# Mutating an antibody Fv against UmuD

The target is UmuD, a subunit of DNA polymerase V from Gammaproteobacteria: MPVRFYDTGVPCGFPSPAQDYLEQRLSLDDICIRHPESTYLVRAEGQSMQDAGILDGDLLVVECFYRAQHGDIVIATVDGEFTCKRLQLLPRPMLLPANPAFAPIPLGDDIETVIFGVVRHAIHTL

The starting antibody Fv: VH: EVQLVESGGGLVQPGGSLRLSCAASGFTFSDYYMNWVRQAPGKGLEWVGQIGNKANSYTTHYAESVKGRFTISRDDSKNSLYLQMNSLKTEDTAVYYCARLFGNDPSEKEYWGQGTTVTVSS VL: DIVMTQTPLSLSVTPGQPASISCKSSQSPRLKYIDLPVNWVLQKPGQSPQRLIYENSKRDSGVPDRFSGSGSGTDFTLKISRVEAEDVGVYYCMQPGDLITFGQGTKLEIK

Heavy- and light-chain residues carry the prefixes H: and L:, and unprefixed residues belong to the target. Numbering is sequential along each chain. All structures and binding effects here are computed, and none is measured.

The site consists mostly of loops. H:Tyr33, H:Phe102 and L:Pro96 cover the Leu90–Arg92 stretch, while H:Gln50, H:His61 and L:Asp98 make polar contacts with Arg92. CDR-L1 lies against Leu87, Leu89, Val114 and Ile115, and forms salt bridges with Arg67 and Asp109.

## Design 1: L:Glu55Thr/L:Asp98Tyr

For this binder, L:Glu55Thr/L:Asp98Tyr is predicted to hinder binding. L:Glu55 has no consistent target contact, whereas L:Asp98 holds Arg92 through a salt bridge and a backbone hydrogen bond. Losing that acid is the likelier cause, but the variant has no reliable pose to check.

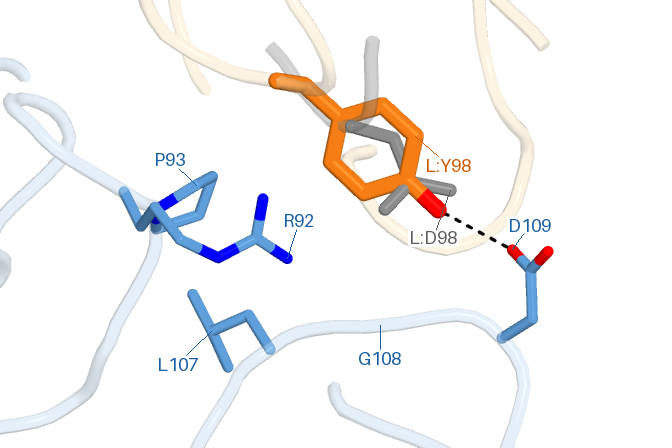
L:Asp98Tyr near Arg92 and Asp109, with the old side chain gray, the new one orange and target residues blue. Each close-up shows one of several predicted models, with close polar atoms joined by dashes; some don't hold up in repeat predictions, and the text doesn't count them.

## Design 2: L:Pro37Arg

The prediction for L:Pro37Arg is a large loss of affinity. The proline only grazes Leu89, and the variant cannot be placed with confidence. Possibly proline shapes CDR-L1, or a long, charged side chain fits poorly here.

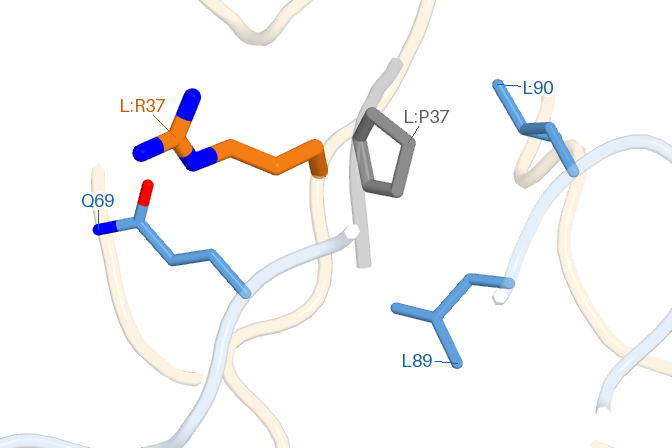
L:Pro37Arg with Gln69, Leu89 and Leu90.

## Design 3: H:Tyr33Asn/H:Phe102Val/L:Asp98Ile

With H:Tyr33Asn/H:Phe102Val/L:Asp98Ile, computed affinity falls sharply. The mutations remove two rings that cover Leu90, Pro91 and Arg92, along with the acid paired with Arg92. No dependable pose emerges, and the three effects cannot be separated.

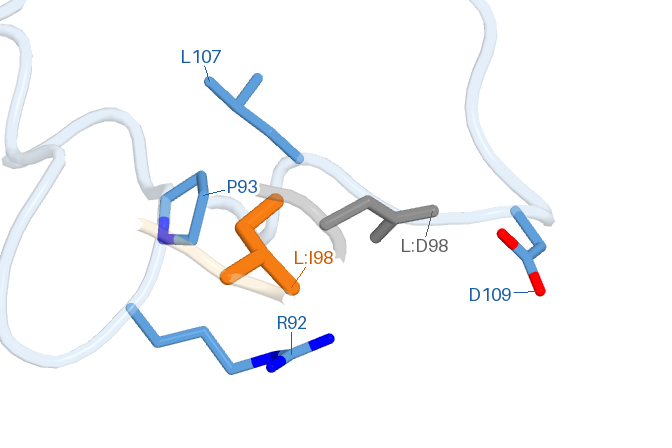
L:Asp98Ile, overlaid on the earlier pose, near Arg92 and Asp109.

## Design 4: L:Tyr33Asn

The binder with L:Tyr33Asn is a stronger predicted hit than the start and becomes the running best. The backbone hydrogen bond to Ala68 stays. Where tyrosine rests on Val114, asparagine lies against Ile115 and hydrogen-bonds to its backbone, suggesting that a short amide suits this stretch of main chain. Nearby, L:Leu31 gains contact with Pro93, and L:Arg30 trades its Asp109 salt bridge for a bond to that residue's backbone.

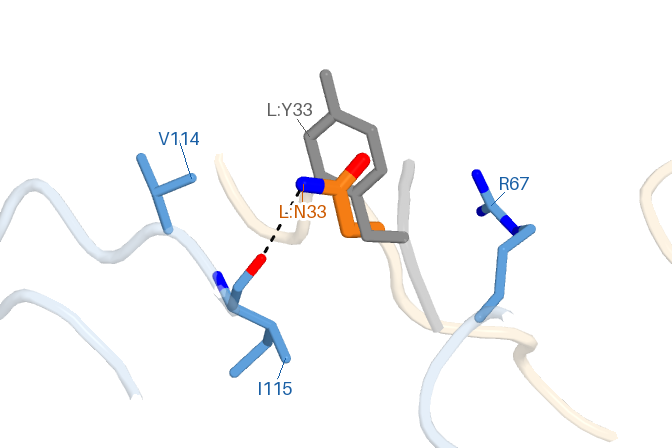
L:Tyr33Asn with Arg67, Val114 and Ile115.

## Design 5: L:Asp98Tyr

Bearing L:Asp98Tyr, the binder is expected to bind less strongly. Tyrosine meets Pro93 and hydrogen-bonds to Asp109, removing a close pairing of two acids, but it gives up the salt bridge and backbone bond to Arg92. In this setting, holding Arg92 seems to be worth more.

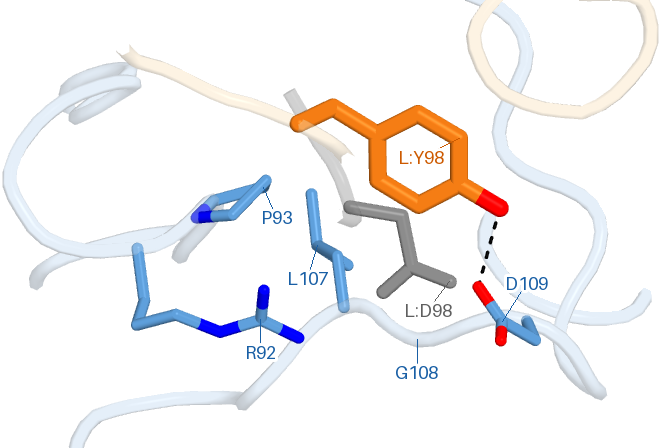
L:Asp98Tyr with Arg92, Pro93 and Asp109.

## Design 6: H:Asn104Glu/L:Gly97Ile

With H:Asn104Glu/L:Gly97Ile in place, the binder is predicted to outbind the running best, and both mutations carry forward. In CDR-H3, glutamate replaces a residue with no lasting contact, touching Pro91 and making a backbone hydrogen bond to His70. In CDR-L3, isoleucine adds hydrophobic packing against Leu89 and Leu90 that glycine lacks. Either could drive the gain, which comes even though L:Ile34 leaves Leu87 and Ile115.

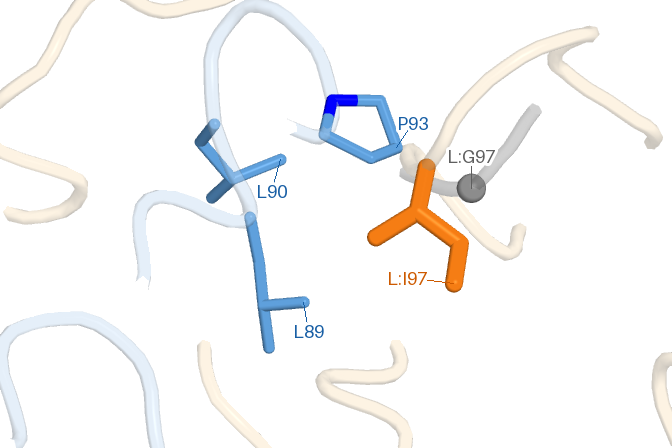
L:Gly97Ile with Leu89, Leu90 and Pro93.

## Design 7: H:Gly52Glu/L:Ile97Gly/L:Leu99Asp

In the model, H:Gly52Glu/L:Ile97Gly/L:Leu99Asp hinders binding. Both new acids reach Arg92 from previously idle positions, H:Glu52 by packing and L:Asp99 by a salt bridge. However, L:Gly97 gives up most of the contact with Leu89 and Leu90, and H:Glu104 loses its His70 bond. Lost packing or crowded negative charges may be responsible.

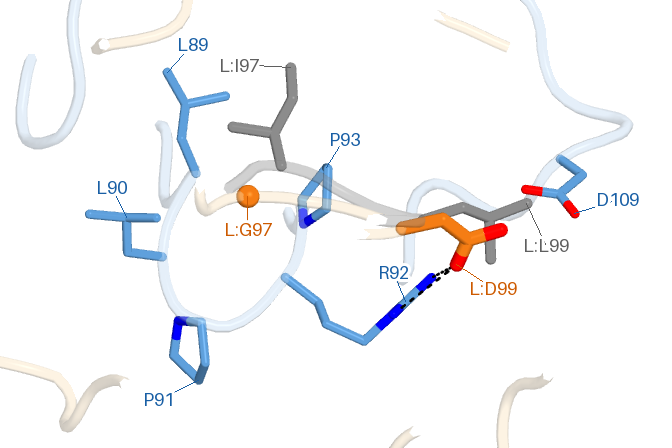
L:Ile97Gly/L:Leu99Asp with Leu89, Leu90 and Arg92.

## Design 8: H:Gly52Glu

On its own, H:Gly52Glu is computed to be affinity-reducing. This CDR-H2 glutamate forms a salt bridge with Arg92, but that arginine loses its packing with H:Tyr33 and its backbone bond from L:Asp98. The new partner appears to compete with the existing ones.

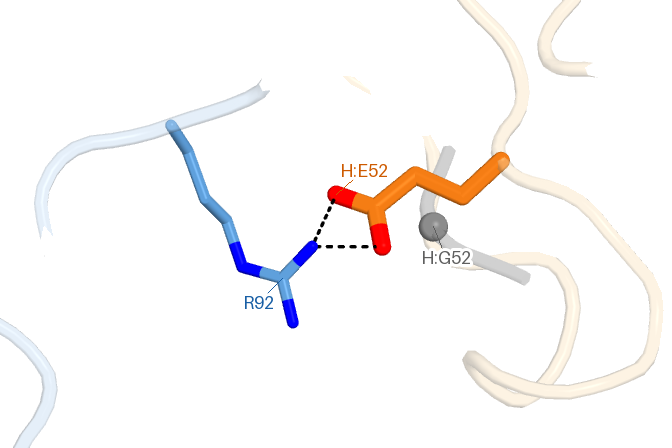
H:Gly52Glu beside Arg92.

## Design 9: L:Arg30Tyr/L:Asn33Tyr

With L:Arg30Tyr/L:Asn33Tyr, predicted affinity falls. In the running best, L:Arg30 pairs with Asp109 and bonds backbone to backbone with Thr113, whereas tyrosine merely brushes Pro93. L:Tyr33 contacts Val114 and Ile115 but lacks asparagine's hydrogen bond to the Ile115 backbone. Both polar losses plausibly contribute.

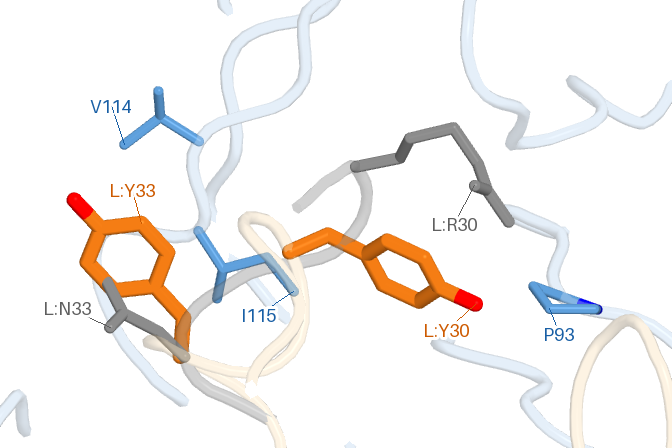
L:Arg30Tyr/L:Asn33Tyr with Pro93, Val114 and Ile115, the old binder overlaid on the new pose.

## Design 10: H:Gly103Asp/L:Leu31Asp/L:Pro37Leu

The binder with H:Gly103Asp/L:Leu31Asp/L:Pro37Leu is a far weaker predicted hit than the running best. Beforehand, H:Gly103 skims Leu90 and Pro91, L:Leu31 rests on Thr113, and L:Pro37 grazes Leu89. The new pose is uncertain, so placing acids near nonpolar surface and losing the proline are only candidate explanations.

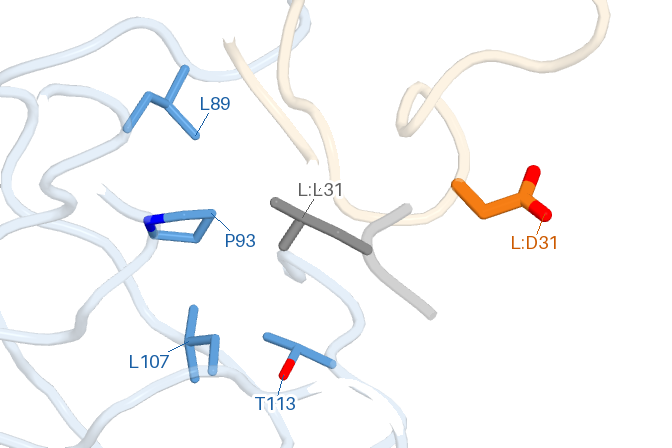
L:Leu31Asp, overlaid on the earlier pose, with Leu89, Pro93, Leu107 and Thr113.

## Design 11: H:Tyr33Arg/H:Phe102Met/L:Asn33Ile

Bearing H:Tyr33Arg/H:Phe102Met/L:Asn33Ile, the binder is expected to bind much less strongly. Both rings over Pro91 disappear, a positive charge replaces a neighbor of Arg92, and isoleucine cannot make asparagine's bond to Ile115. Any of these could matter, and there is no trustworthy pose to decide among them.

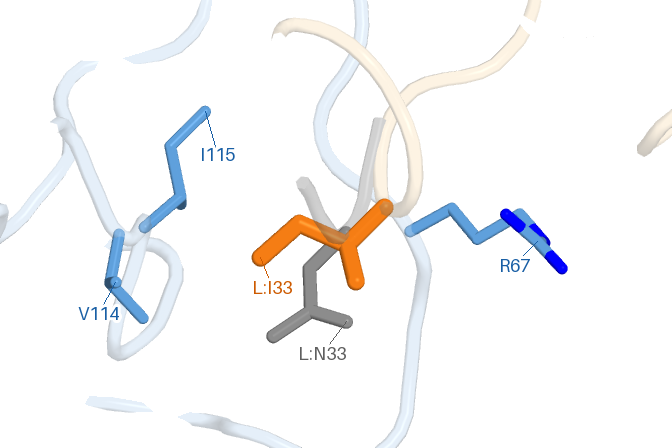
L:Asn33Ile with Arg67, Val114 and Ile115.

## Design 12: L:Pro29Arg

With L:Pro29Arg in place, the modelled binder underperforms the running best. Proline scarcely reaches Glu112, and arginine finds no stable partner. The pose shifts, costing the L:Arg30 backbone bond to Thr113 and the H:Tyr33 packing on Arg92. This proline may therefore matter mainly for loop shape.

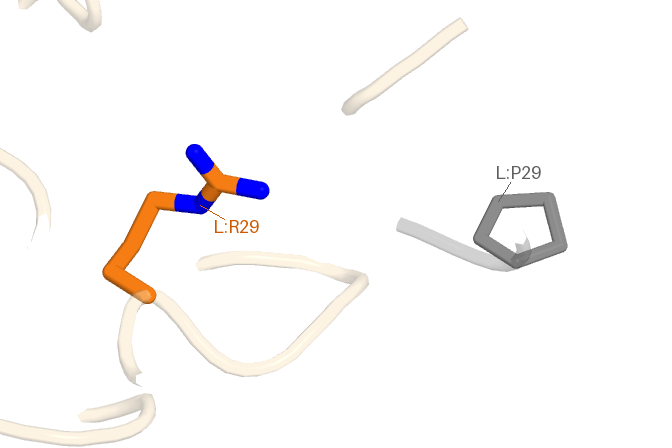
L:Pro29Arg, the old binder overlaid on the new pose, with no target residue near enough to draw.

## Design 13: H:Gly52Glu/L:Leu36Phe/L:Ile97Gly

For this binder, H:Gly52Glu/L:Leu36Phe/L:Ile97Gly is predicted to help binding, giving a new running best. L:Phe36 packs against Leu89, which L:Leu36 no longer steadily reaches in Design 6, while L:Gly97 keeps only glancing contacts. H:Glu52 forms a salt bridge with Arg92, H:His61 gains a hydrogen bond to Asp109, and CDR-H3 lets go of His70.

Design 7 shares two of these mutations and fares worse, so the ring may be taking over from L:Ile97 on Leu89. That comparison does not isolate L:Phe36, though, because Design 7 also carries L:Asp99.

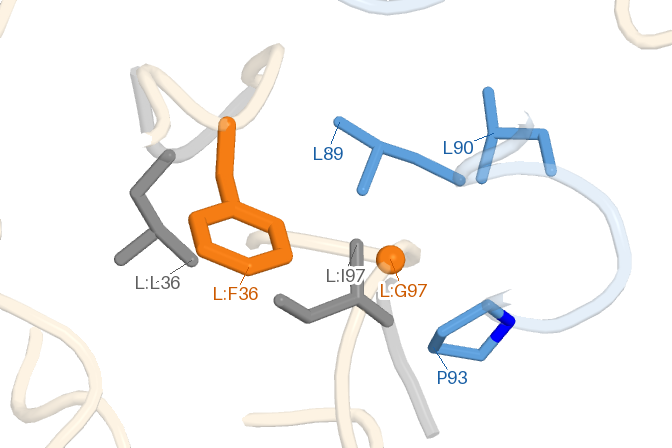
L:Leu36Phe/L:Ile97Gly with Leu89, Leu90 and Pro93.

## Design 14: L:Lys32Phe

The computed verdict on L:Lys32Phe is reduced affinity. Phenylalanine keeps the backbone bonds to Thr113 and Ile115 and the contact with Val114, and adds packing on Glu112. The contacts do not explain the loss, although lysine may better suit that acidic neighbor.

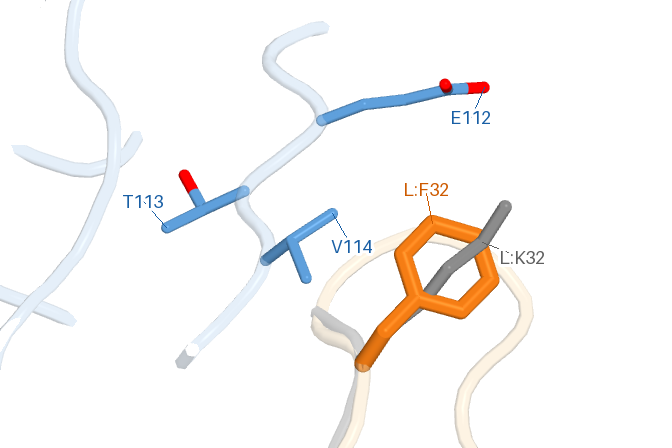
L:Lys32Phe with Glu112, Thr113 and Val114.

## Design 15: L:Pro96His

With L:Pro96His, modelled affinity drops steeply. Both residues contact Leu90, but H:His61 loses its packing and hydrogen bond with Arg92, which now bonds to H:Asn56. Replacing the rigid CDR-L3 proline with a larger, polar residue may disturb the arrangement around Arg92.

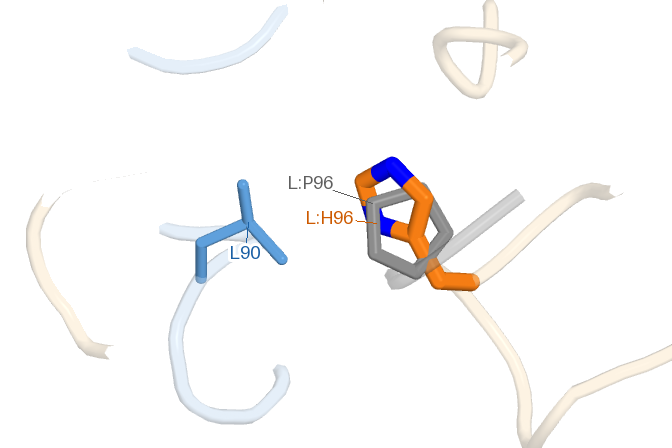
L:Pro96His beside Leu90.

## Design 16: L:Asp35Trp/L:Gly97Tyr

The binder with L:Asp35Trp/L:Gly97Tyr is a much weaker predicted hit than the running best. Tryptophan keeps the Ala68 backbone bond and touches Gln69, but forfeits the Arg67 salt bridge. Tyrosine adds packing on Leu89 and Leu90, while H:His61 loses contacts with Arg92 and Asp109. The missing charge pair, excess bulk near Leu89, or both could be the cause.

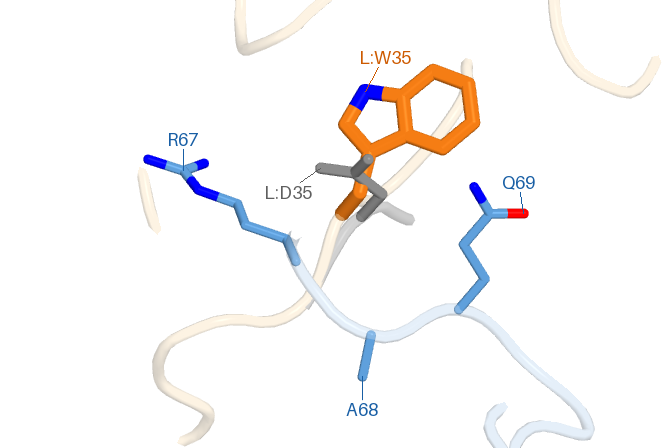
L:Asp35Trp with Arg67, Ala68 and Gln69.

## The overall best and what UmuD wants

Design 13 ranks highest, with predicted binding far better than the start. It differs from the start by H:Gly52Glu/H:Asn104Glu/L:Tyr33Asn/L:Leu36Phe.

Its sequence: VH: EVQLVESGGGLVQPGGSLRLSCAASGFTFSDYYMNWVRQAPGKGLEWVGQIENKANSYTTHYAESVKGRFTISRDDSKNSLYLQMNSLKTEDTAVYYCARLFGEDPSEKEYWGQGTTVTVSS VL: DIVMTQTPLSLSVTPGQPASISCKSSQSPRLKNIDFPVNWVLQKPGQSPQRLIYENSKRDSGVPDRFSGSGSGTDFTLKISRVEAEDVGVYYCMQPGDLITFGQGTKLEIK

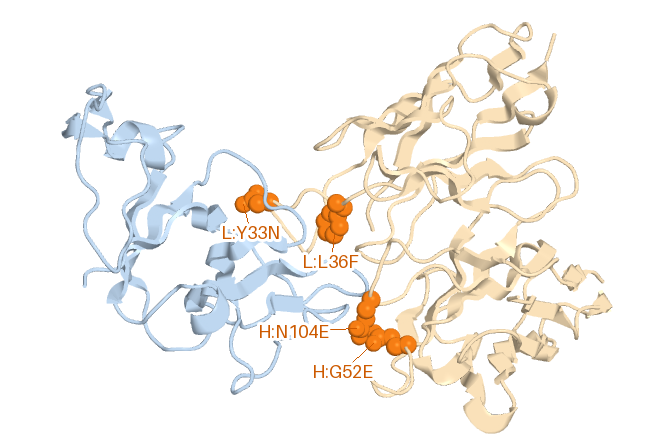
The final complex, with the target pale blue, the binder pale orange and side chains that differ from the start as orange spheres.

The predictions favor a CDR-L1 that bonds to the target backbone at Ala68, Thr113 and Ile115. The small amide of L:Asn33 is the one gain shown in isolation. Around it, the favored designs keep basic L:Arg30 and L:Lys32 near the Asp109–Glu112 stretch, and acidic L:Asp35 near Arg67.

They also favor nonpolar cover over Leu89–Pro91, supplied by L:Ile34, L:Phe36, L:Pro96, H:Tyr33 and H:Phe102. Arg92 is held by H:Tyr33, H:His61 and H:Glu52, though adding that acid comes with a gain in only one combination.

The predictions argue against replacing L:Pro29, L:Pro37 or L:Pro96, trading charged interface residues such as L:Asp98 for aromatics, and stripping the heavy-chain rings, although those rings are only tested alongside other mutations. They also caution against adding a salt bridge to Arg92 at the expense of its existing partners.